Side-chain swaps in an antibody against an SseB domain protein

The target was an SseB protein N-terminal domain-containing protein from Pseudomonadota, possibly represented here by a single domain. Its binding site combined helices, strands and loops, with a greasy patch beside a run of acidic residues.

Target sequence: MTATEARNELEAKILEAQEGRITSDDLLQTLMGSQVFMPVQDEKAPVLNVQRSTRAQPLVLSAEEGTPILVLFSSPERAKPFLVDYPGFTGGILESFKWVLQNMGSGYGIMLNPDSEVGFDMEPETVQDLIRQLADSETQH

Starting antibody Fv: VH: QVQLVQSGAEVKKPGSSVKVSCKASGGTFEDYFYHWVRQAPGQGLEWIGRIQVSLDNTNYNQKFKGRATITADKSTSTAYMELSSLRSEDTAVYYCARSYIFNPSYFDYWGQGTLVTVSS VL: QIQLTQSPSSLSASVGDRVTITCSASSSVRRIYWYQQKPGKAPKAWIYYTSRLASGVPSRFSGSGSGTDYTLTISSLQPEDFATYYCQQYSTGQWTFGGGTKVEIK

The two are predicted to dock like this:
């Protein structure tokens, strides 16, 4: 068993793409329907009888010039070694990649599986283009 | 088989411009970044910039912003880099290289290089 | 912008020696890529994702590291391995190379 063995369909497609065996459109078709794990940090318990409701905060890193990078994983198991260095990110949500694009705003890049050989990066401009394409397809049907 | 074939060597005078081509074959041209990297005689590799062909989107090393222009022609599967206001320190071998848009650090294929000599 | 410092800048070694070259980043990076360049030739992809060998690279080569410190190791140097080796990293929209390590056969 090698370190690069795919553990699910998304990872298999990522390996094929890295080796140039499929097109970017083929990878994106699989990715849009795939579940991804998004680590989140919940707000601490309420202070002194005040219920503080806050949204779960995703793991976002900054590039050198300040560009936000959303961190995703192909499974919770891929996230565990990475999250050792990020106290407070003890859980996350499983949603489709499509859901992430629809719900996480714009202006960010994506790292999927950042410490794994079965991973990829997306530039913010690529992410924004996918968000635009998704919005266009929804208005057509 | 993947191949990146660059245009031939150029001799230029200071103050002029040079445009180098990089024709790609094998694979889907639109799936890749095309990078330009130069190497002055006896020196290391210096990244100039890249184009993402599918979005016609460029990014440059700050050092070259304003002097370098990177373009691509989808119909001929050819990337171009133009460097203006040439100086003697621009004498170098200029390489094109590609990376898959989802594996951007991995320059899996390189062109053969184009020597640009800038002398009076 | 992240800067990569390679050490040594050059080295001489005998056939059969174990050779290690290092690449240090100015701040933490996720992955390092290595390229081999022989005189008069374009660079070739050599190691990607820190430790994975490019197609056709001999198994005597290995890569390792994390954070800011990365290495390329040749377990038993061969005559065809004399070349300059460059490390490289990518940080959102910017690519940088190390200064190179020239490996010469003694």
């Amino acid at each position: 068993m090698t370190a690069t063995e795919a553990r699910n369909e998304l990872e298999a497609k990522i390996l094929e793409a890295q080796e140039g065996r499929i097109t970017s459109d083929d990878l994106l078709q699989t990715l849009m329907g795939s579940q991804v794990f998004m680590p989140v940090q919940d707000e601490k318990a309420p202070v002194l009888n005040v219920q503080r409701s806050t949204r779960a905060q995703p793991l976002v890193l900054s590039a050198e010039e300040g560009t936000p990078i959303l961190v995703l994983f192909s499974s919770p198991e891929r996230a565990k070694p990475f999250l050792v260095d990020y106290p407070g990110f003890t859980g996350g949500i499983l949603e489709s990649f499509k859901w992430v694009l629809q719900n996480m705003g714009s202006g960010y890049g994506i790292m999927l599986n950042p410490d794994s050989e079965v991973g990829f990066d997306m530039e913010p401009e690529t992410v924004q283009d996918l968000i635009r394409q998704l919005a266009d397809s929804e208005t057509q049907h | 088989q993947v191949q990146l074939v660059q245009s031939g060597a150029e001799v230029k005078k200071p103050g002029s411009s040079v445009k180098v081509s990089c024709k790609a074959s094998g694979g889907t041209f639109e799936d890749y970044f095309y990078h330009w990297v130069r190497q002055a005689p006896g020196q290391g590799l210096e990244w100039i910039g890249r184009i993402q062909v599918s979005l016609d989107n460029t990014n440059y090393n700050q050092k070259f912003k304003g002097r370098a222009t990177i373009t691509a022609d989808k119909s001929t599967s050819t990337a171009y880099m133009e460097l203006s206001s040439l100086r003697s320190e621009d004498t170098a071998v200029y390489y094109c290289a590609r990376s898959y848009i989802f594996n951007p650090s991995y320059f899996d294929y390189w062109g053969q290089g184009t020597l640009v000599t800038v002398s009076s | 912008q992240i800067q990569l410092t390679q050490s040594p800048s050059s080295l001489s070694a005998s056939v059969g020696d174990r050779v290690t070259i290092t690449c240090s980043a100015s701040s933490s990076v996720r992955r390092i890529y290595w390229y081999q360049q022989k005189p008069g030739k374009a660079p070739k992809a050599w190691i990607y994702y820190t430790s994975r060998l490019a197609s056709g690279v001999p198994s005597r080569f290995s890569g390792s590291g994390s954070g800011t410190d990365y290495t390329l190791t040749i377990s038993s140097l061969q005559p065809e391995d004399f070349a300059t080796y460059y490390c490289q990293q990518y940080s959102t929209g910017q690519w940088t190379f190390g200064g190179g390590t020239k490996v010469e056969i003694k």

Numbering runs sequentially along each chain. H: and L: mark the binder's heavy and light chains, and target residues have no prefix. The greasy patch comprised L27 and L28 on a helix and F120 and M122 on a strand, while the acidic residues included D115, E117, D121, E123 and E125. All structures and effects on binding came from computer prediction, not laboratory tests. Each design was built on, and compared with, the best so far, called the reference.

The first design was H:L55→Q + L:Y49→K. H:L55, in CDR-H2, lay against E125 and D129, while L:Y49, in CDR-L2, touched Q18 and E117 and hydrogen-bonded to the G119 backbone. With these swaps, the binder was expected to bind far less tightly. It could not be placed reliably on the target, and either swap may have been responsible.

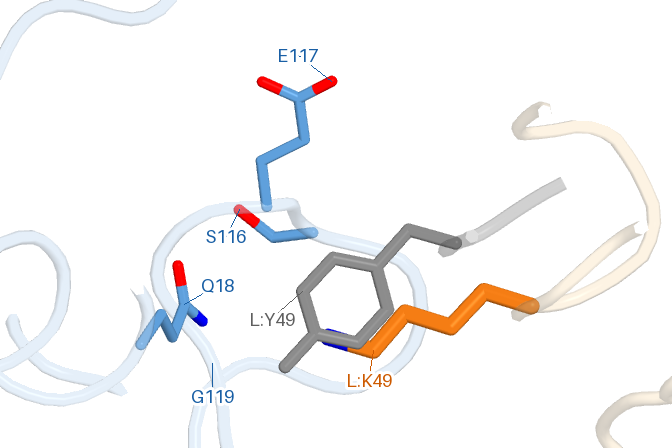
L:Y49→K is shown near Q18, E117 and G119, with the old side chain gray, the new one orange and target residues blue. Dashes in these pictures mark polar contacts in a single prediction; the text goes by what most predictions agree on, which may be fewer bonds.

L:Y90→V changed a CDR-L3 tyrosine that rested on D121 and E123 and hydrogen-bonded to the latter. Predicted affinity went sharply down. No dependable structure emerged, but valine probably lacked both the reach and the hydroxyl to engage E123.

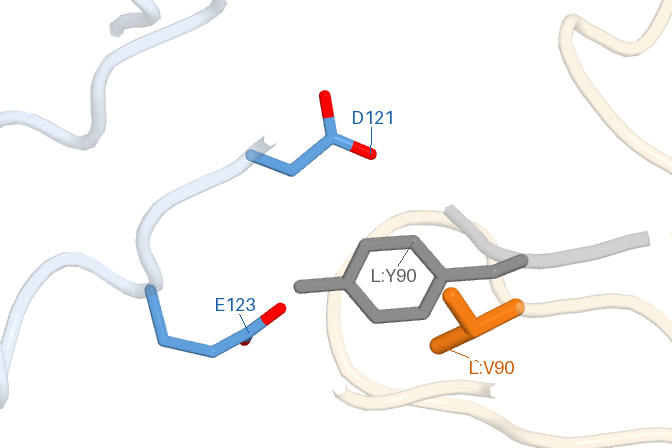
L:Y90→V is shown beside D121 and E123.

H:F33→G removed a CDR-H1 ring that lay against E123. This was predicted to be a large improvement, and it became the reference. Glycine made no lasting contact, while H:P104 now met E123. H:I101 left S24, and backbone hydrogen bonds from L:Q1 to E64 and L:G93 to E123 disappeared. The contacts alone did not explain the gain, though a greasy ring may have been a poor neighbor for a charged carboxylate.

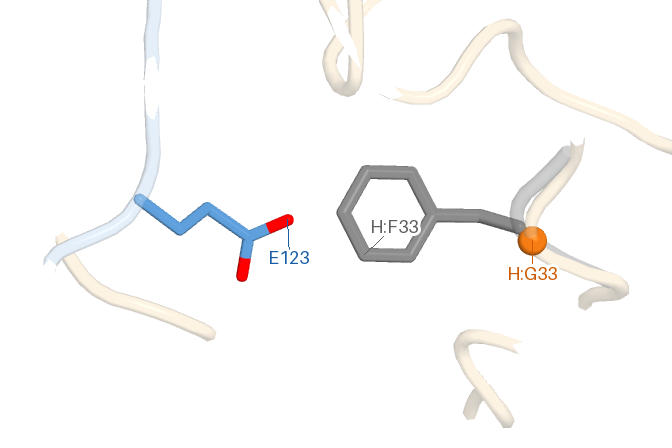
H:F33→G is shown next to E123.

In H:Y32→R + H:N57→R, the CDR-H1 tyrosine had no consistent partner and the CDR-H2 asparagine only grazed E125. Introducing both gave a decline in predicted binding. H:R57 formed a salt bridge with E125, H:R32 brushed A17 and G20, and H:F102 reached T126. However, H:Q52 lost its hydrogen bond to T126 and H:L55 left E125. The bridge apparently did not cover the pair's costs.

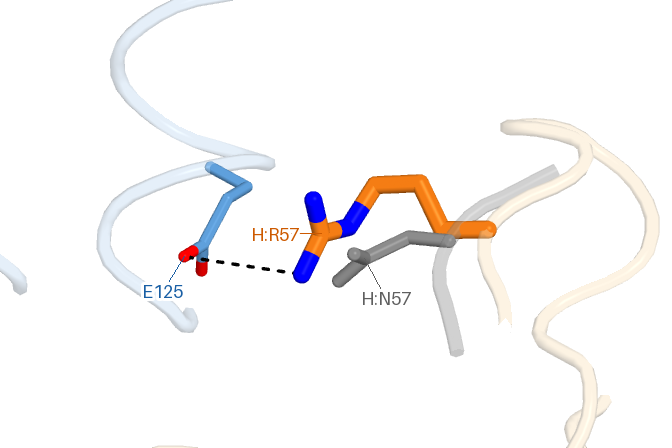
H:N57→R is shown with E125.

H:F102→L altered a CDR-H3 residue whose ring sat against S24, L27, L28 and M122 and whose backbone hydrogen-bonded to that of D121. Given this swap, the model expected greatly diminished binding. The binder's position was uncertain. In this setting, the smaller leucine may have been too little to anchor the loop.

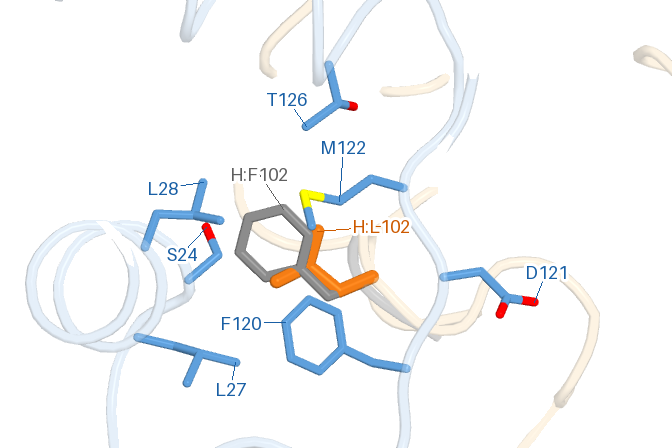
H:F102→L is shown among S24, L27, L28, F120 and M122.

H:F102→L + H:P104→H paired that swap with a change to the CDR-H3 proline touching E123. With both, the binder was expected to bind about as tightly as the reference, which stayed in place. H:L102 met L27, L28 and F120 and kept the backbone bond, while H:H104 lay along D121, M122 and E123. H:T28 reached T23 and L:R31 reached M111, but H:Q52 let go of T126 and H:Y100 of A17. Comparison with leucine alone suggested that histidine compensated, perhaps through its broader contact.

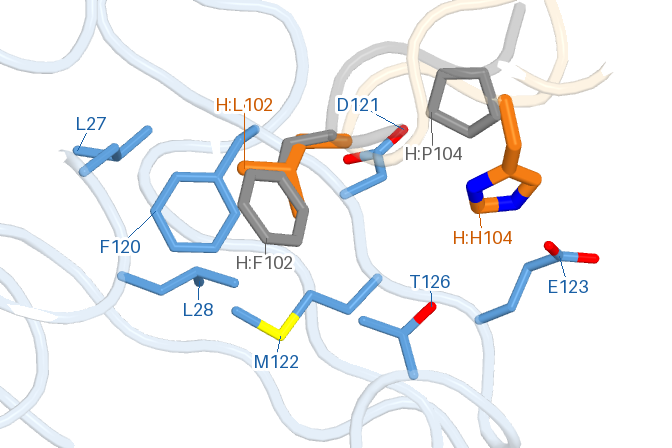
H:F102→L + H:P104→H is shown with L27, L28 and F120 through E123.

H:Y100→D replaced a CDR-H3 ring resting on the helical residues A17 and S24. Computed affinity fell steeply, and no trustworthy complex was obtained. Aspartate probably gave up the ring's packing while bringing negative charge toward an acidic target.

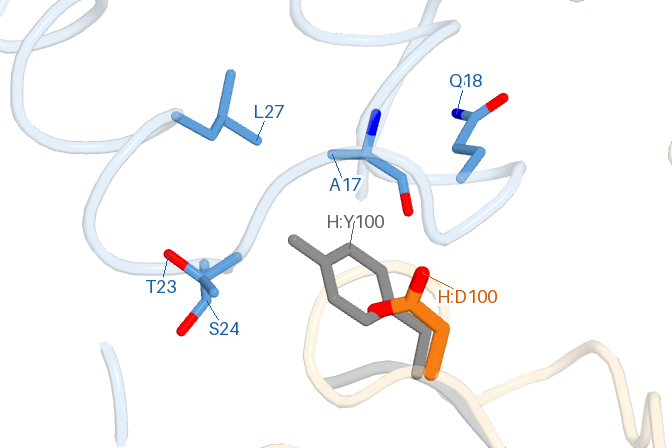
H:Y100→D is overlaid on the reference pose near A17, S24 and L27.

H:R50→Y + L:S27→R changed a CDR-H2 arginine salt-bridged to E123 and a CDR-L1 serine that skimmed E64. The pair was predicted to be a major setback, with no settled binding geometry. Losing the bridge was a plausible cause, although neither swap was tried alone.

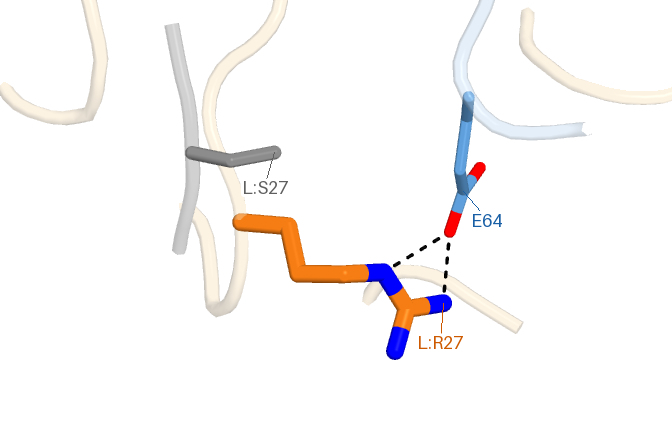
L:S27→R is shown beside E64.

H:N59→G + H:F102→M involved a CDR-H2 asparagine without a regular target contact and the ring on the greasy patch. Together they produced a large decline in modelled binding. The new contacts were unresolved. Flexible methionine may have filled the patch poorly, or glycine may have loosened CDR-H2.

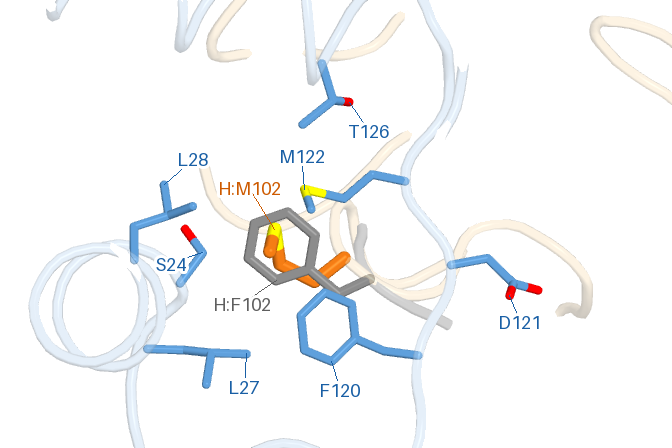
H:F102→M is shown among L27, L28, F120 and M122.

H:Q52→Y + H:L55→I changed the CDR-H2 glutamine hydrogen-bonded to T126 and the leucine against E125 and D129. The model expected much weaker binding. Isoleucine kept the leucine's partners, tyrosine touched and hydrogen-bonded to E123 instead of T126, and the L:I2 backbone bonded to E64. These contacts offered no clear explanation, though tyrosine might have crowded E123.

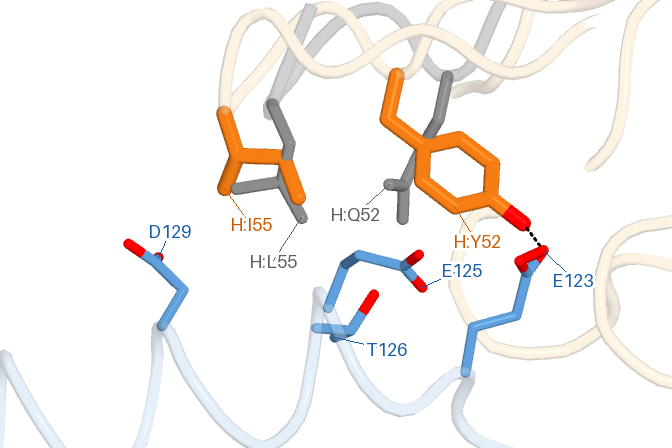
H:Q52→Y + H:L55→I is shown with E123, E125, T126 and D129.

L:R31→N replaced a CDR-L1 arginine that formed a salt bridge with D121. With asparagine, the binder was expected to hold far less tightly. The new side chain only brushed D115, although H:F102 gained contact with T126. Because this swap stood alone, it pointed to a need for length and positive charge here.

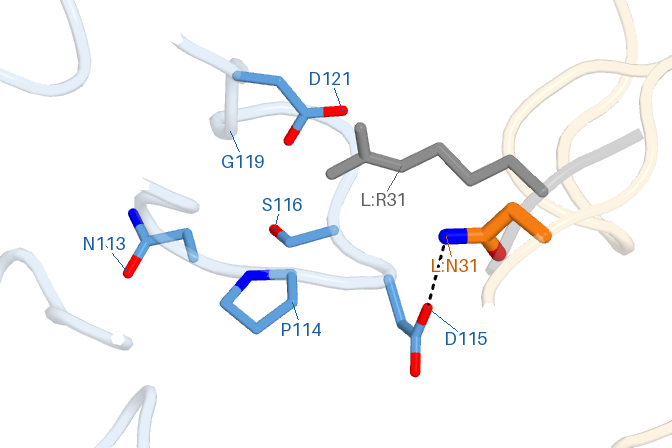
L:R31→N is shown near D115, G119 and D121.

H:N57→Y + H:F102→T altered the asparagine at the edge of E125 and the ring against L27, L28 and M122. Predicted affinity dropped heavily, and the binder found no convincing placement. Small, polar threonine probably suited the greasy patch poorly, but tyrosine could also have contributed.

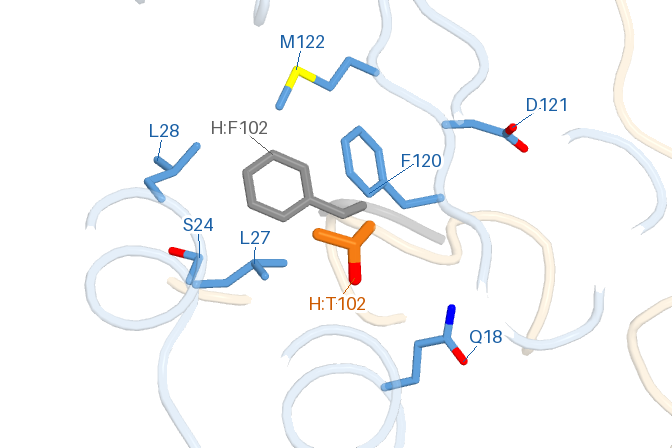
H:F102→T is overlaid on the reference pose near L27, L28, F120 and M122.

H:F102→H exchanged the same ring on the greasy patch for an imidazole. This was computed to be a severe setback. No reliable contacts could be read, but histidine's polarity suggested that being aromatic was not enough at this position.

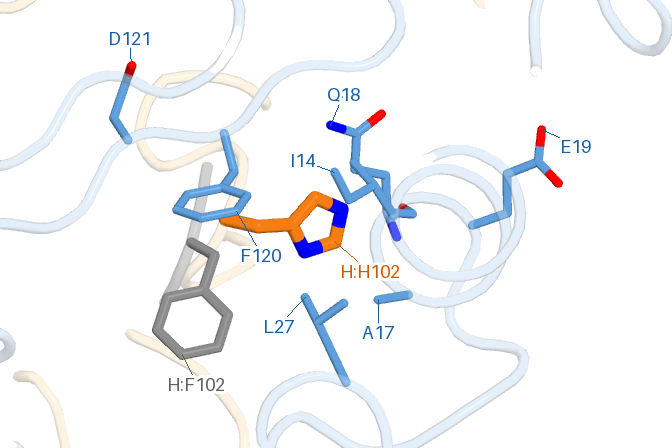
H:F102→H is overlaid on the reference pose near A17, L27, F120 and D121.

H:Y100→D + L:R30→Y changed the tyrosine on A17 and S24 and a CDR-L1 arginine that touched M111 and salt-bridged to D115. Introducing them brought a steep decline in predicted binding and left the arrangement in doubt. The aspartate had already been costly alone, so the effect of L:R30→Y could not be separated.

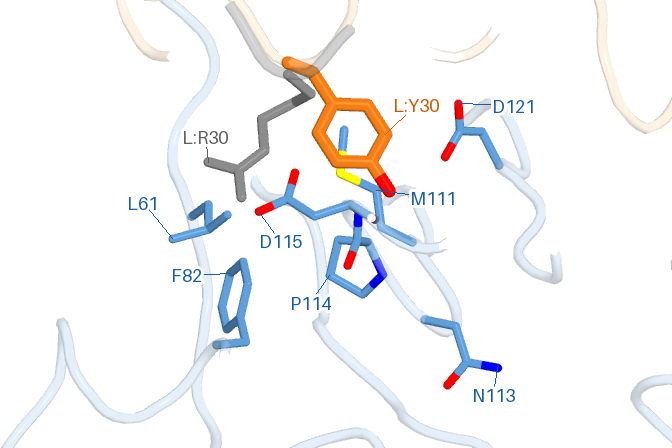
L:R30→Y is overlaid on the reference pose near L61, M111 and D115.

H:N57→K + H:F102→L changed the asparagine grazing E125 and the ring against S24, L27, L28 and M122. Given these swaps, the model expected improved binding, and both joined H:F33→G in the reference. H:K57 lay against E125 without a salt bridge, and H:L102 met L27, L28 and F120 while keeping its backbone bond to D121. L:R31 reached M111, L:R52 salt-bridged to E117 and L:T92 hydrogen-bonded to T67, while H:Q52 released T126 and H:Y100 left A17. Since leucine alone had fared badly, lysine appeared to make the difference, perhaps by steadying the binder beside an acidic helix. It was never tried without leucine, and arginine here had been part of a losing pair, so positive charge was no guarantee.

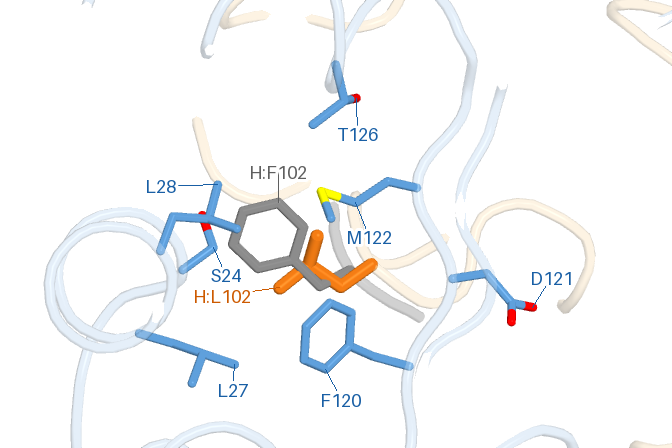
H:F102→L is shown with L27, L28, F120 and D121.

H:D31→Y + L:R30→Y replaced a CDR-H1 aspartate that touched T23 and hydrogen-bonded to the side chain and backbone of S24, along with the arginine now resting on L61 and M111. With these swaps, the binder was expected to bind much less tightly. No credible complex resulted. Losing the S24 bonds may have mattered, but so might the arginine swap.

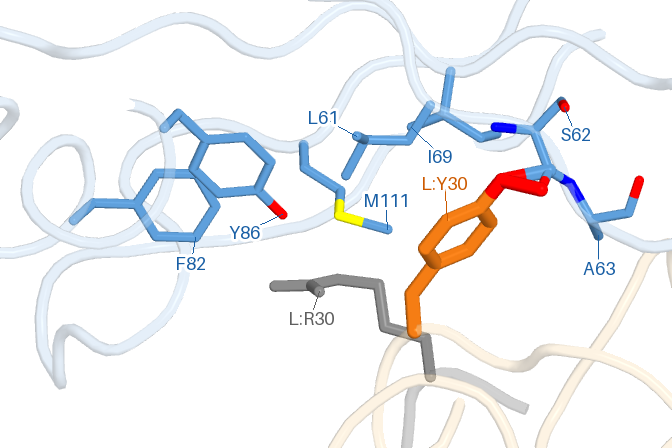
L:R30→Y is shown among L61, F82, Y86 and M111.

The best design overall was H:F33→G + H:N57→K + H:F102→L. It was predicted to bind far better than the start, and its interface was modelled with confidence.

Final sequence: VH: QVQLVQSGAEVKKPGSSVKVSCKASGGTFEDYGYHWVRQAPGQGLEWIGRIQVSLDKTNYNQKFKGRATITADKSTSTAYMELSSLRSEDTAVYYCARSYILNPSYFDYWGQGTLVTVSS VL: QIQLTQSPSSLSASVGDRVTITCSASSSVRRIYWYQQKPGKAPKAWIYYTSRLASGVPSRFSGSGSGTDYTLTISSLQPEDFATYYCQQYSTGQWTFGGGTKVEIK

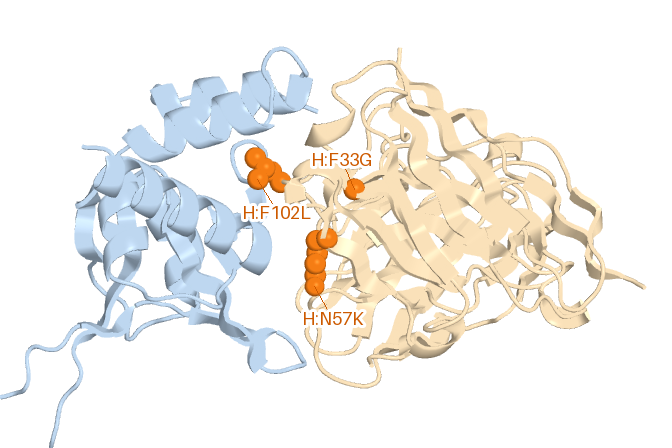
The whole final complex is shown with the target pale blue, the binder pale orange and side chains differing from the start as orange spheres.

For this target, the predictions favored a hydrophobic anchor surrounded by partners for acidic residues. Position H:102 served the patch around L27 and L28, with phenylalanine or with leucine accompanied by H:K57 or, less effectively, H:H104. Around it, the best design placed long, positive side chains: L:R31 at D115 and D121, H:R50 at E123, L:R52 at E117 and H:K57 at E125. Tyrosine was preferred at L:90, bonding to E123, and at H:100, against S24. H:D31, H:L55, L:R30 and L:Y49 also held contacts worth keeping, though they were changed only in pairs.

The predictions favored glycine over a bulky ring at H:33. They argued against polar residues or unsupported leucine at H:102, an acid at H:100, and short side chains that gave up the bonds made by L:R31 and L:Y90.